Minibinder variants against UPF0235 protein SAMN05421795_102169

The target was the bacterial UPF0235 protein SAMN05421795_102169.

Target sequence: MSGMKKGALADLAQPGTRLEVRVTPKASRNAVTPPDETGTIRVQVTVMPEDGKANAAVTKLLAKALGVAPGRLRLIRGQTARDKLFEIE

Starting binder sequence: SWNFEGYTIVIKRAIRLTPNRFEVKQRIEKGGKVFNVVMMIDAKDMYEVRRKIEAYVRRIGPKIF

All structures and binding effects described here were computed, and none was measured.

Trial 1. For Lys33→Tyr, in the binder's fourth strand, the model expected binding to fall. The mutation exchanged a flexible, positively charged side chain for an aromatic ring. Neither the starting binder nor the variant could be placed reliably on the target, so no contacts explained the loss. The starting binder remained the working design.

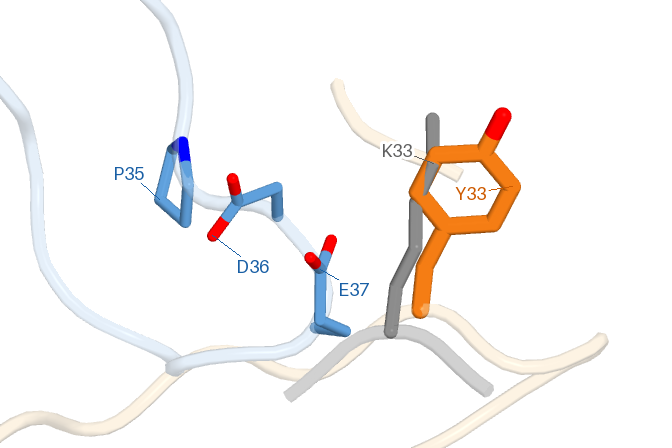
Lys33→Tyr, with the old side chain in gray, the new one in orange, and target residues Pro35, Asp36 and Glu37 in blue. The close-ups each come from a single predicted structure, whose polar contacts are dashed; some don't hold up in repeat predictions, and the text doesn't count them.

Trial 2. For predicted binding, Ile60→Lys in the binder's helix was harmful. A charge replaced a branched hydrocarbon, and the binding mode stayed uncertain. Lost hydrophobic packing was a possible cause, though no contact could confirm it.

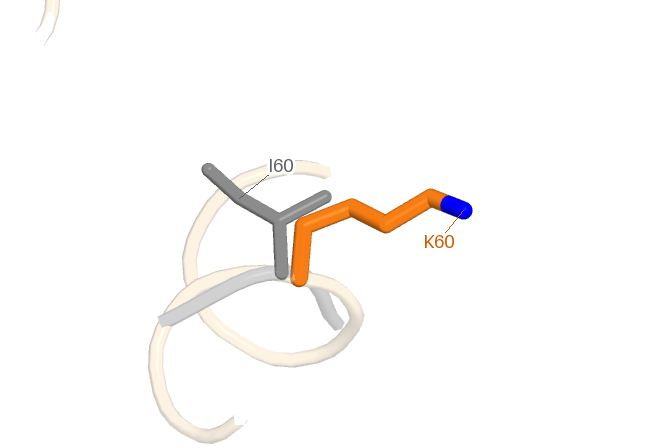
Ile60→Lys, with the old binder laid onto the new pose and no target residue near enough to draw.

Trial 3. The computed outcome of Ala55→Lys, also in the helix, was no real change in binding. The lysine made no consistent contact with the target, which may be why its added length and charge mattered little. The mutation was not kept.

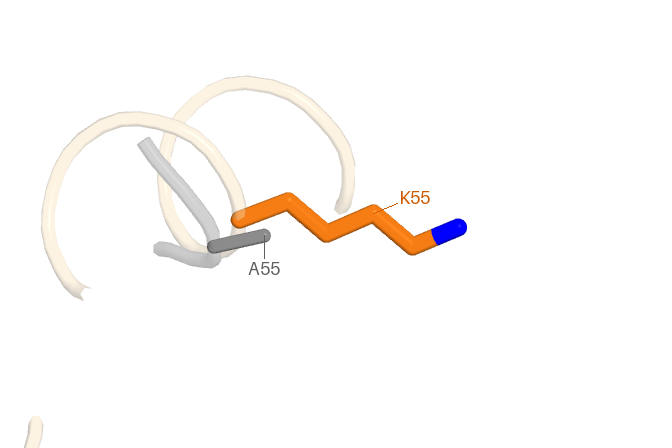
Ala55→Lys, with no target residue near enough to draw.

Trial 4. Modelled binding under Ile60→Gln was impaired. Glutamine is polar but neutral, so the earlier loss with lysine probably involved more than charge. Both results suggested that this helix position preferred a nonpolar side chain, although the complex was again too uncertain to show a partner.

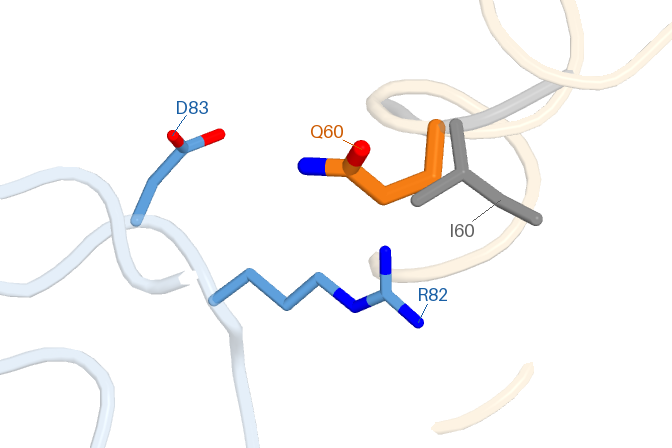
Ile60→Gln and target residues Arg82 and Asp83, with the old binder laid onto the new pose.

Trial 5. For Lys63→Tyr, near the end of the binder's helix, the model expected binding to weaken. The mutation removed a positive charge and added a bulky ring. Without a dependable pose before or after, the two effects could not be separated, and Lys63 stayed.

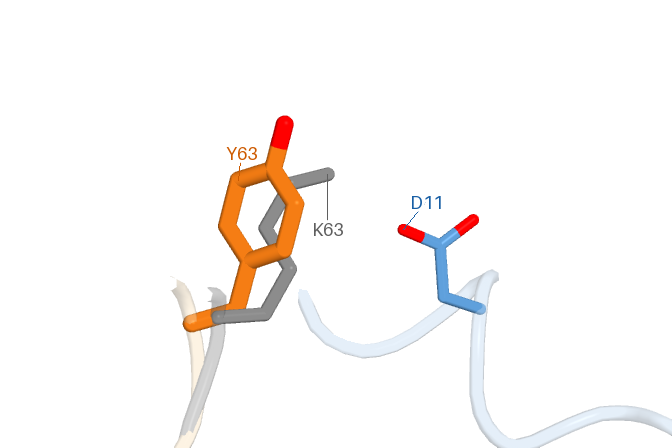
Lys63→Tyr shown with target residue Asp11.

Trial 6. For predicted binding, Ile60→Val was inconsequential. Valine is one carbon smaller than isoleucine but similarly branched and nonpolar. The pose was still unresolved, yet beside the lysine and glutamine results this suggested that hydrophobic character mattered more here than exact size. The working design kept Ile60.

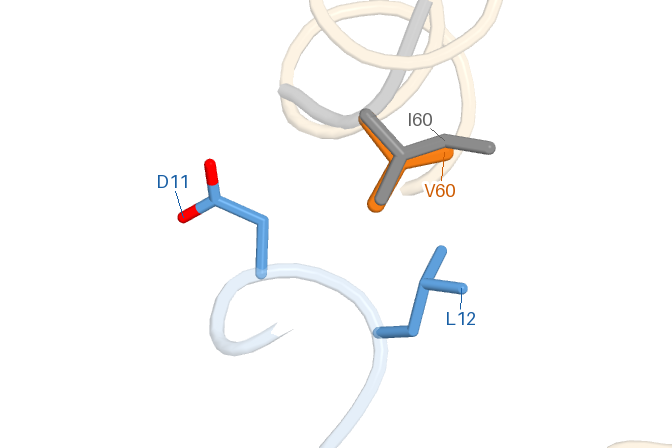
Ile60→Val shown with target residues Asp11 and Leu12.

Trial 7. The computed outcome of Glu23→Lys, in the binder's third strand, was a loss of binding. Reversing a charge can turn attraction to a basic partner into repulsion. That was only a possibility here, since neither version docked in a well-defined way, and the mutation was dropped.

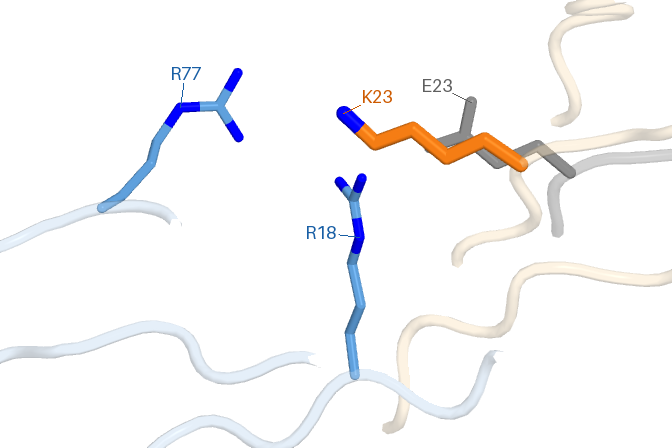
Glu23→Lys shown with target residues Arg18 and Arg77.

Trial 8. Modelled binding under Ile64→Lys was weakened. As at position 60, a hydrophobic side chain on the binder's helix had become a charged one. This may have removed a useful packing surface, but there were no trustworthy contacts against which to check the idea.

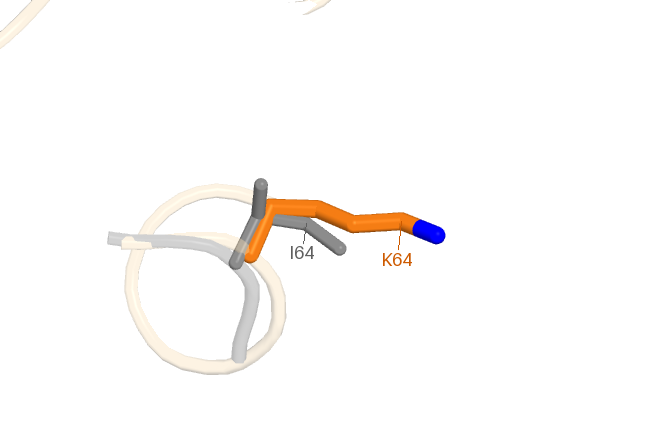
Ile64→Lys, with the old binder superimposed on the new pose and no target residue close enough to show.

Trial 9. For Val37→Asp, in the binder's fourth strand, the model expected binding to decline. Valine suits a β-strand and aspartate generally does not, so the strand may have become less stable. The placement on the target remained unclear, and the working design was still the starting sequence.

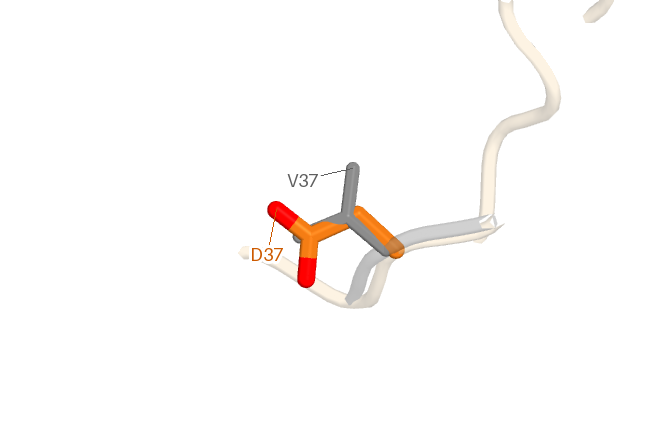
Val37→Asp, with the old binder laid onto the new pose and no target residue close enough to show.

Trial 10. For predicted binding, Met40→Leu, further along the same strand, made little difference. One hydrophobic side chain replaced another of similar volume, which plausibly left the surface much as it was. Neither gave a reliable complex, and Met40 was retained.

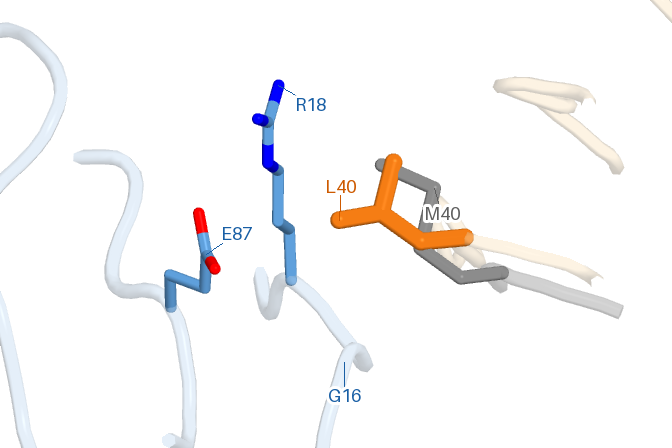
Met40→Leu shown with target residues Gly16, Arg18 and Glu87.

Trial 11. The computed outcome of Val38→Thr, in the fourth strand, was a large gain in binding. Where the valine version had no settled position, the binder now took a defined one. Its Thr38 lay against target Arg18, and their backbones formed a hydrogen bond of the kind that pairs neighbouring strands.

Threonine keeps valine's branched, strand-friendly shape while exchanging a methyl for a hydroxyl, which may be easier to accommodate beside a charged arginine. The hydrogen bond used only main-chain atoms, so it did not by itself explain the preference. This variant became the working design.

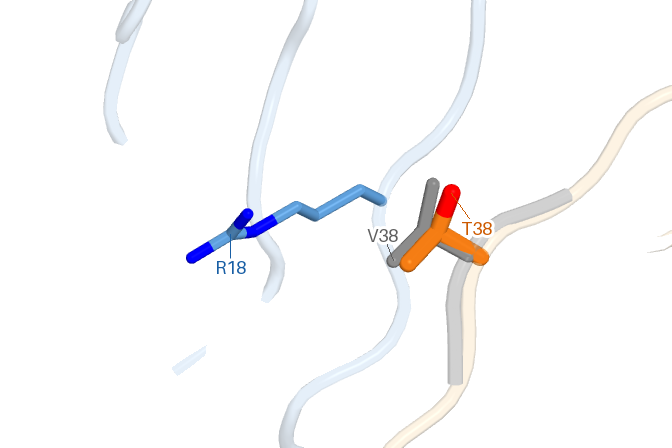
Val38→Thr shown with target residue Arg18.

Trial 12. Modelled binding under Val37→Ile was severely impaired. Binder Val37 had only grazed target Thr17, Arg18 and Leu19, yet with isoleucine the defined pose was lost. Those light contacts did not account for so large an effect. Perhaps there was no room for an extra carbon where the two strands met. Having outperformed both aspartate and isoleucine, valine stayed.

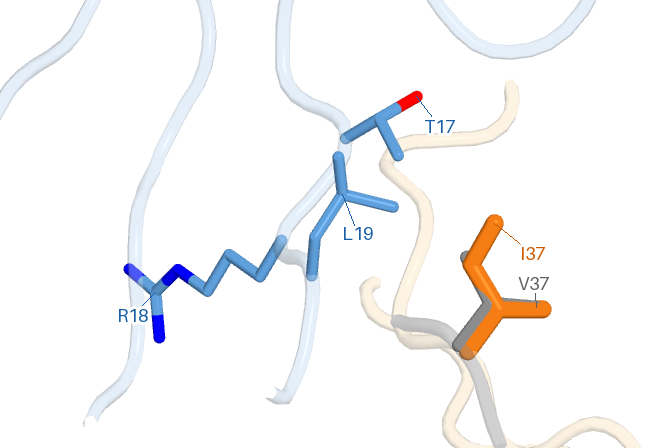
Val37→Ile shown with target residues Thr17, Arg18 and Leu19.

Trial 13. For Asn36→Gln, in the fourth strand, the model expected binding to fall. Binder Asn36 had hydrogen-bonded to target Glu20, rested against Glu20 and Gly39, and shared a backbone hydrogen bond with Gly39. Glutamine kept both bonds but lost the close packing, while binder Lys25 gained a salt bridge to target Glu20. The longer amide apparently fitted less snugly, and the new salt bridge did not make up the difference. The mutation was set aside.

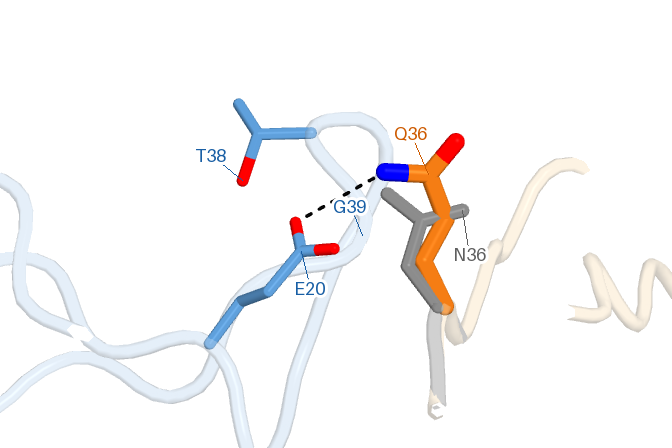
Asn36→Gln shown with target residues Glu20, Thr38 and Gly39.

Trial 14. For predicted binding, Val34→Lys in the same strand was beneficial. Valine had made a backbone hydrogen bond with target Asp36 and sat against Glu37 and Gly39 in the same target loop. Lysine kept the bond and the Glu37 contact but gave up the one with Gly39. Nearby, binder Asn36 gained a hydrogen bond to the backbone of target Thr38.

A positive side chain plausibly suited this acidic loop, although no salt bridge appeared, and the added hydrogen bond may also have helped. Lys34 joined Thr38 in the working design.

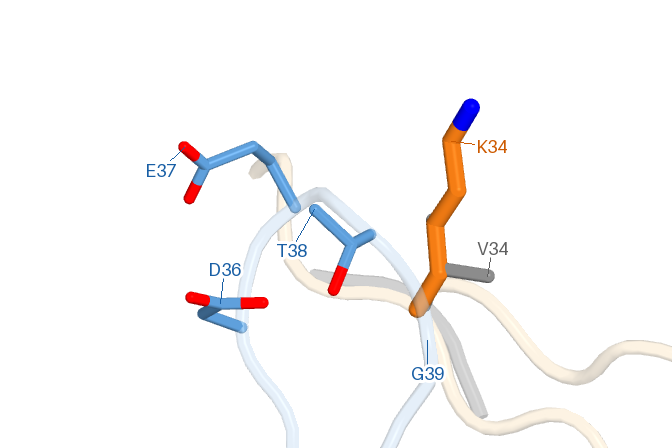
Val34→Lys shown with target residues Asp36, Glu37, Thr38 and Gly39.

Trial 15. The computed outcome of Asn36→Thr was a large loss of binding. The asparagine had linked target Glu20, on a strand, with the backbone of target Thr38 and Gly39, in a loop. With threonine, the binder could no longer be placed with confidence. Together with the glutamine result, this suggested that the site needed an amide at asparagine's length, which a short, branched alcohol could not imitate. Asn36 was retained.

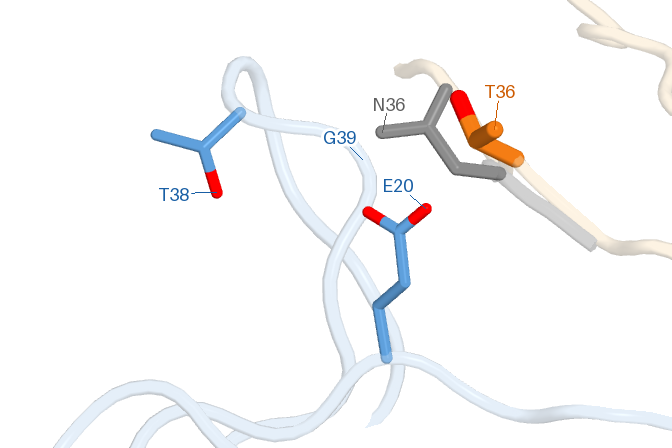
Asn36→Thr shown with target residues Glu20, Thr38 and Gly39.

Trial 16. Modelled binding under Met39→Leu, in the fourth strand, was greatly improved. The binder's methionine had only brushed target Gln14, Gly16 and Thr17, whereas leucine settled against Thr17. Being more compact and less flexible, leucine may have filled the space beside that threonine at a smaller cost in lost motion. The mutation was carried forward with Lys34 and Thr38.

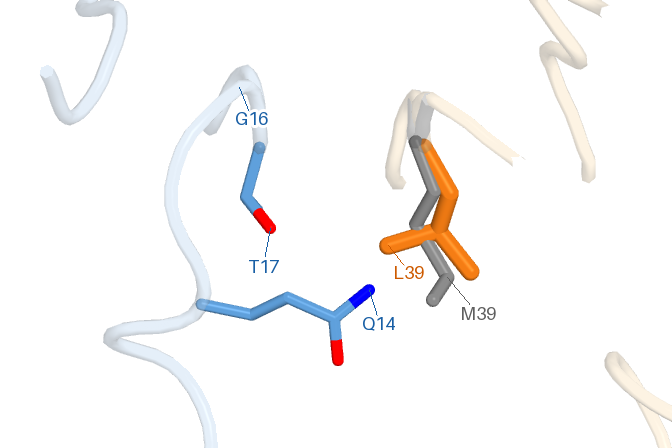
Met39→Leu shown with target residues Gln14, Gly16 and Thr17.

Trial 17. For Leu39→Phe, the model expected binding to drop sharply. The ring still lay against target Thr17, but contacts shifted elsewhere. Binder Arg59 lost its hydrogen bond to the backbone of target Asp11 and leaned on that residue instead. Binder Ile64 lost its packing with target Leu12, while binder Phe35 gained contact with target Ile41. The larger side chain may have nudged the binder's helix out of its seat, and it was not kept.

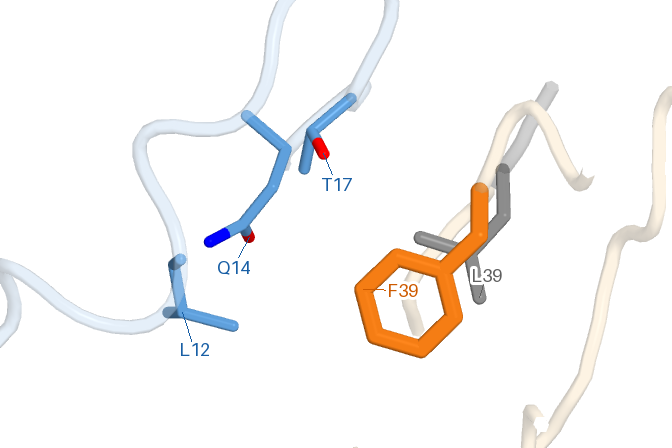
Leu39→Phe shown with target residues Leu12, Gln14 and Thr17.

Trial 18. For predicted binding, Leu39→Ser was very harmful. Leucine's contact with target Thr17 disappeared, and serine found no lasting partner. The helix was affected again, as binder Arg59 lost its hydrogen bond to target Gln14 and binder Ile64 came away from target Pro35. Across the four residues compared, position 39 seemed to need compact hydrophobic bulk, with serine too small and polar, phenylalanine too large, and methionine perhaps too flexible. Leu39 stayed.

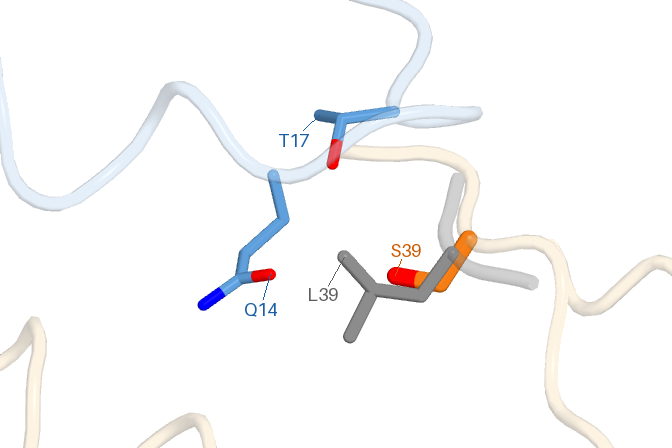
Leu39→Ser shown with target residues Gln14 and Thr17.

Trial 19. The computed outcome of Phe35→Trp, in the fourth strand, was a large loss of binding. Binder Phe35 had nestled against target Leu12, Leu19 and Pro35, a hydrophobic patch assembled from a helix, a strand and a loop. The tryptophan variant had no reliable binding mode. Its larger double ring probably did not fit that space, and the mutation was discarded.

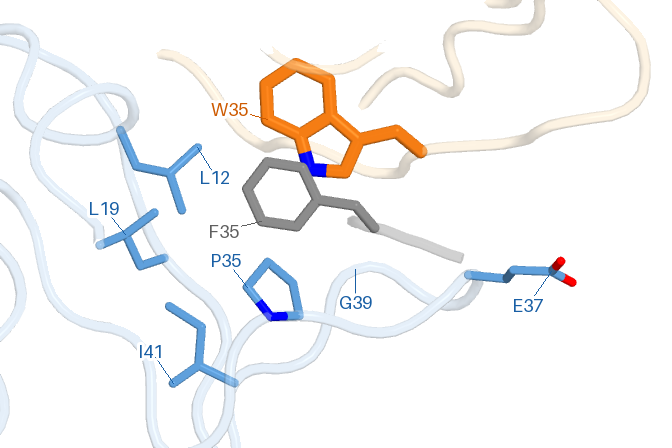
Phe35→Trp shown with target residues Leu12, Leu19, Pro35, Glu37, Gly39 and Ile41.

The best design overall carried Val34→Lys, Val38→Thr and Met39→Leu. It was predicted to bind far better than the starting binder, and its interface was modelled with confidence.

Final binder sequence: SWNFEGYTIVIKRAIRLTPNRFEVKQRIEKGGKKFNVTLMIDAKDMYEVRRKIEAYVRRIGPKIF

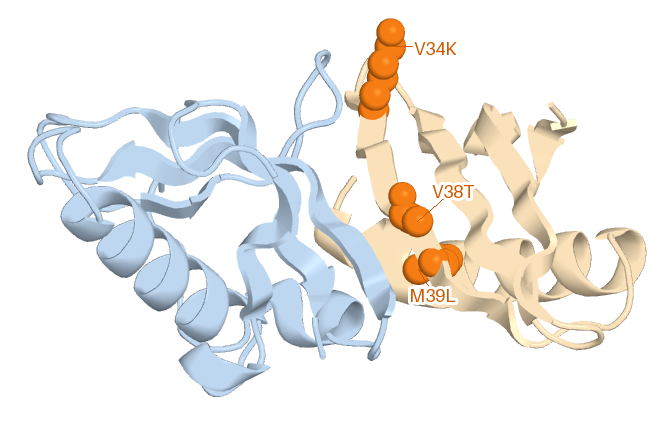
The whole final complex, with the target in pale blue, the binder in pale orange, and the side chains that differ from the start as orange spheres.

For this target, the predictions favored a binder strand that made backbone hydrogen bonds to target Arg18 and to the target loop at Asp36 and Gly39. Along that binder strand, they preferred lysine to valine at 34, beside the acidic loop, and a phenylalanine-sized ring at 35, against target Leu12, Leu19 and Pro35. Position 36 did best with asparagine's short amide reaching target Glu20, and position 37 with valine. The largest predicted gains came from threonine at 38, next to target Arg18, and leucine at 39, against target Thr17. Binder Met40 extended the contact to target Gly16 and Arg18.

The predictions also favored support from the binder's helix, with nonpolar side chains at 60, against target Asp11 and Leu12, and at 64, against target Leu12 and Pro35. Binder Arg59 added hydrogen bonds to target Gln14 and the Asp11 backbone. Salt bridges joined binder Lys63 to target Asp11 and, from the third strand, binder Glu23 to target Arg18. These final contacts offered a plausible reading of the early losses at 23, 60, 63 and 64, although those variants had no dependable poses of their own.

The changes to avoid, by these predictions, were removing or reversing those paired charges, putting polar residues at binder positions 37, 39, 60 or 64, altering the reach of the side chain at 36, and adding bulk at 35, 37 or 39. On the binding strand, even one extra carbon could cost much of the predicted binding.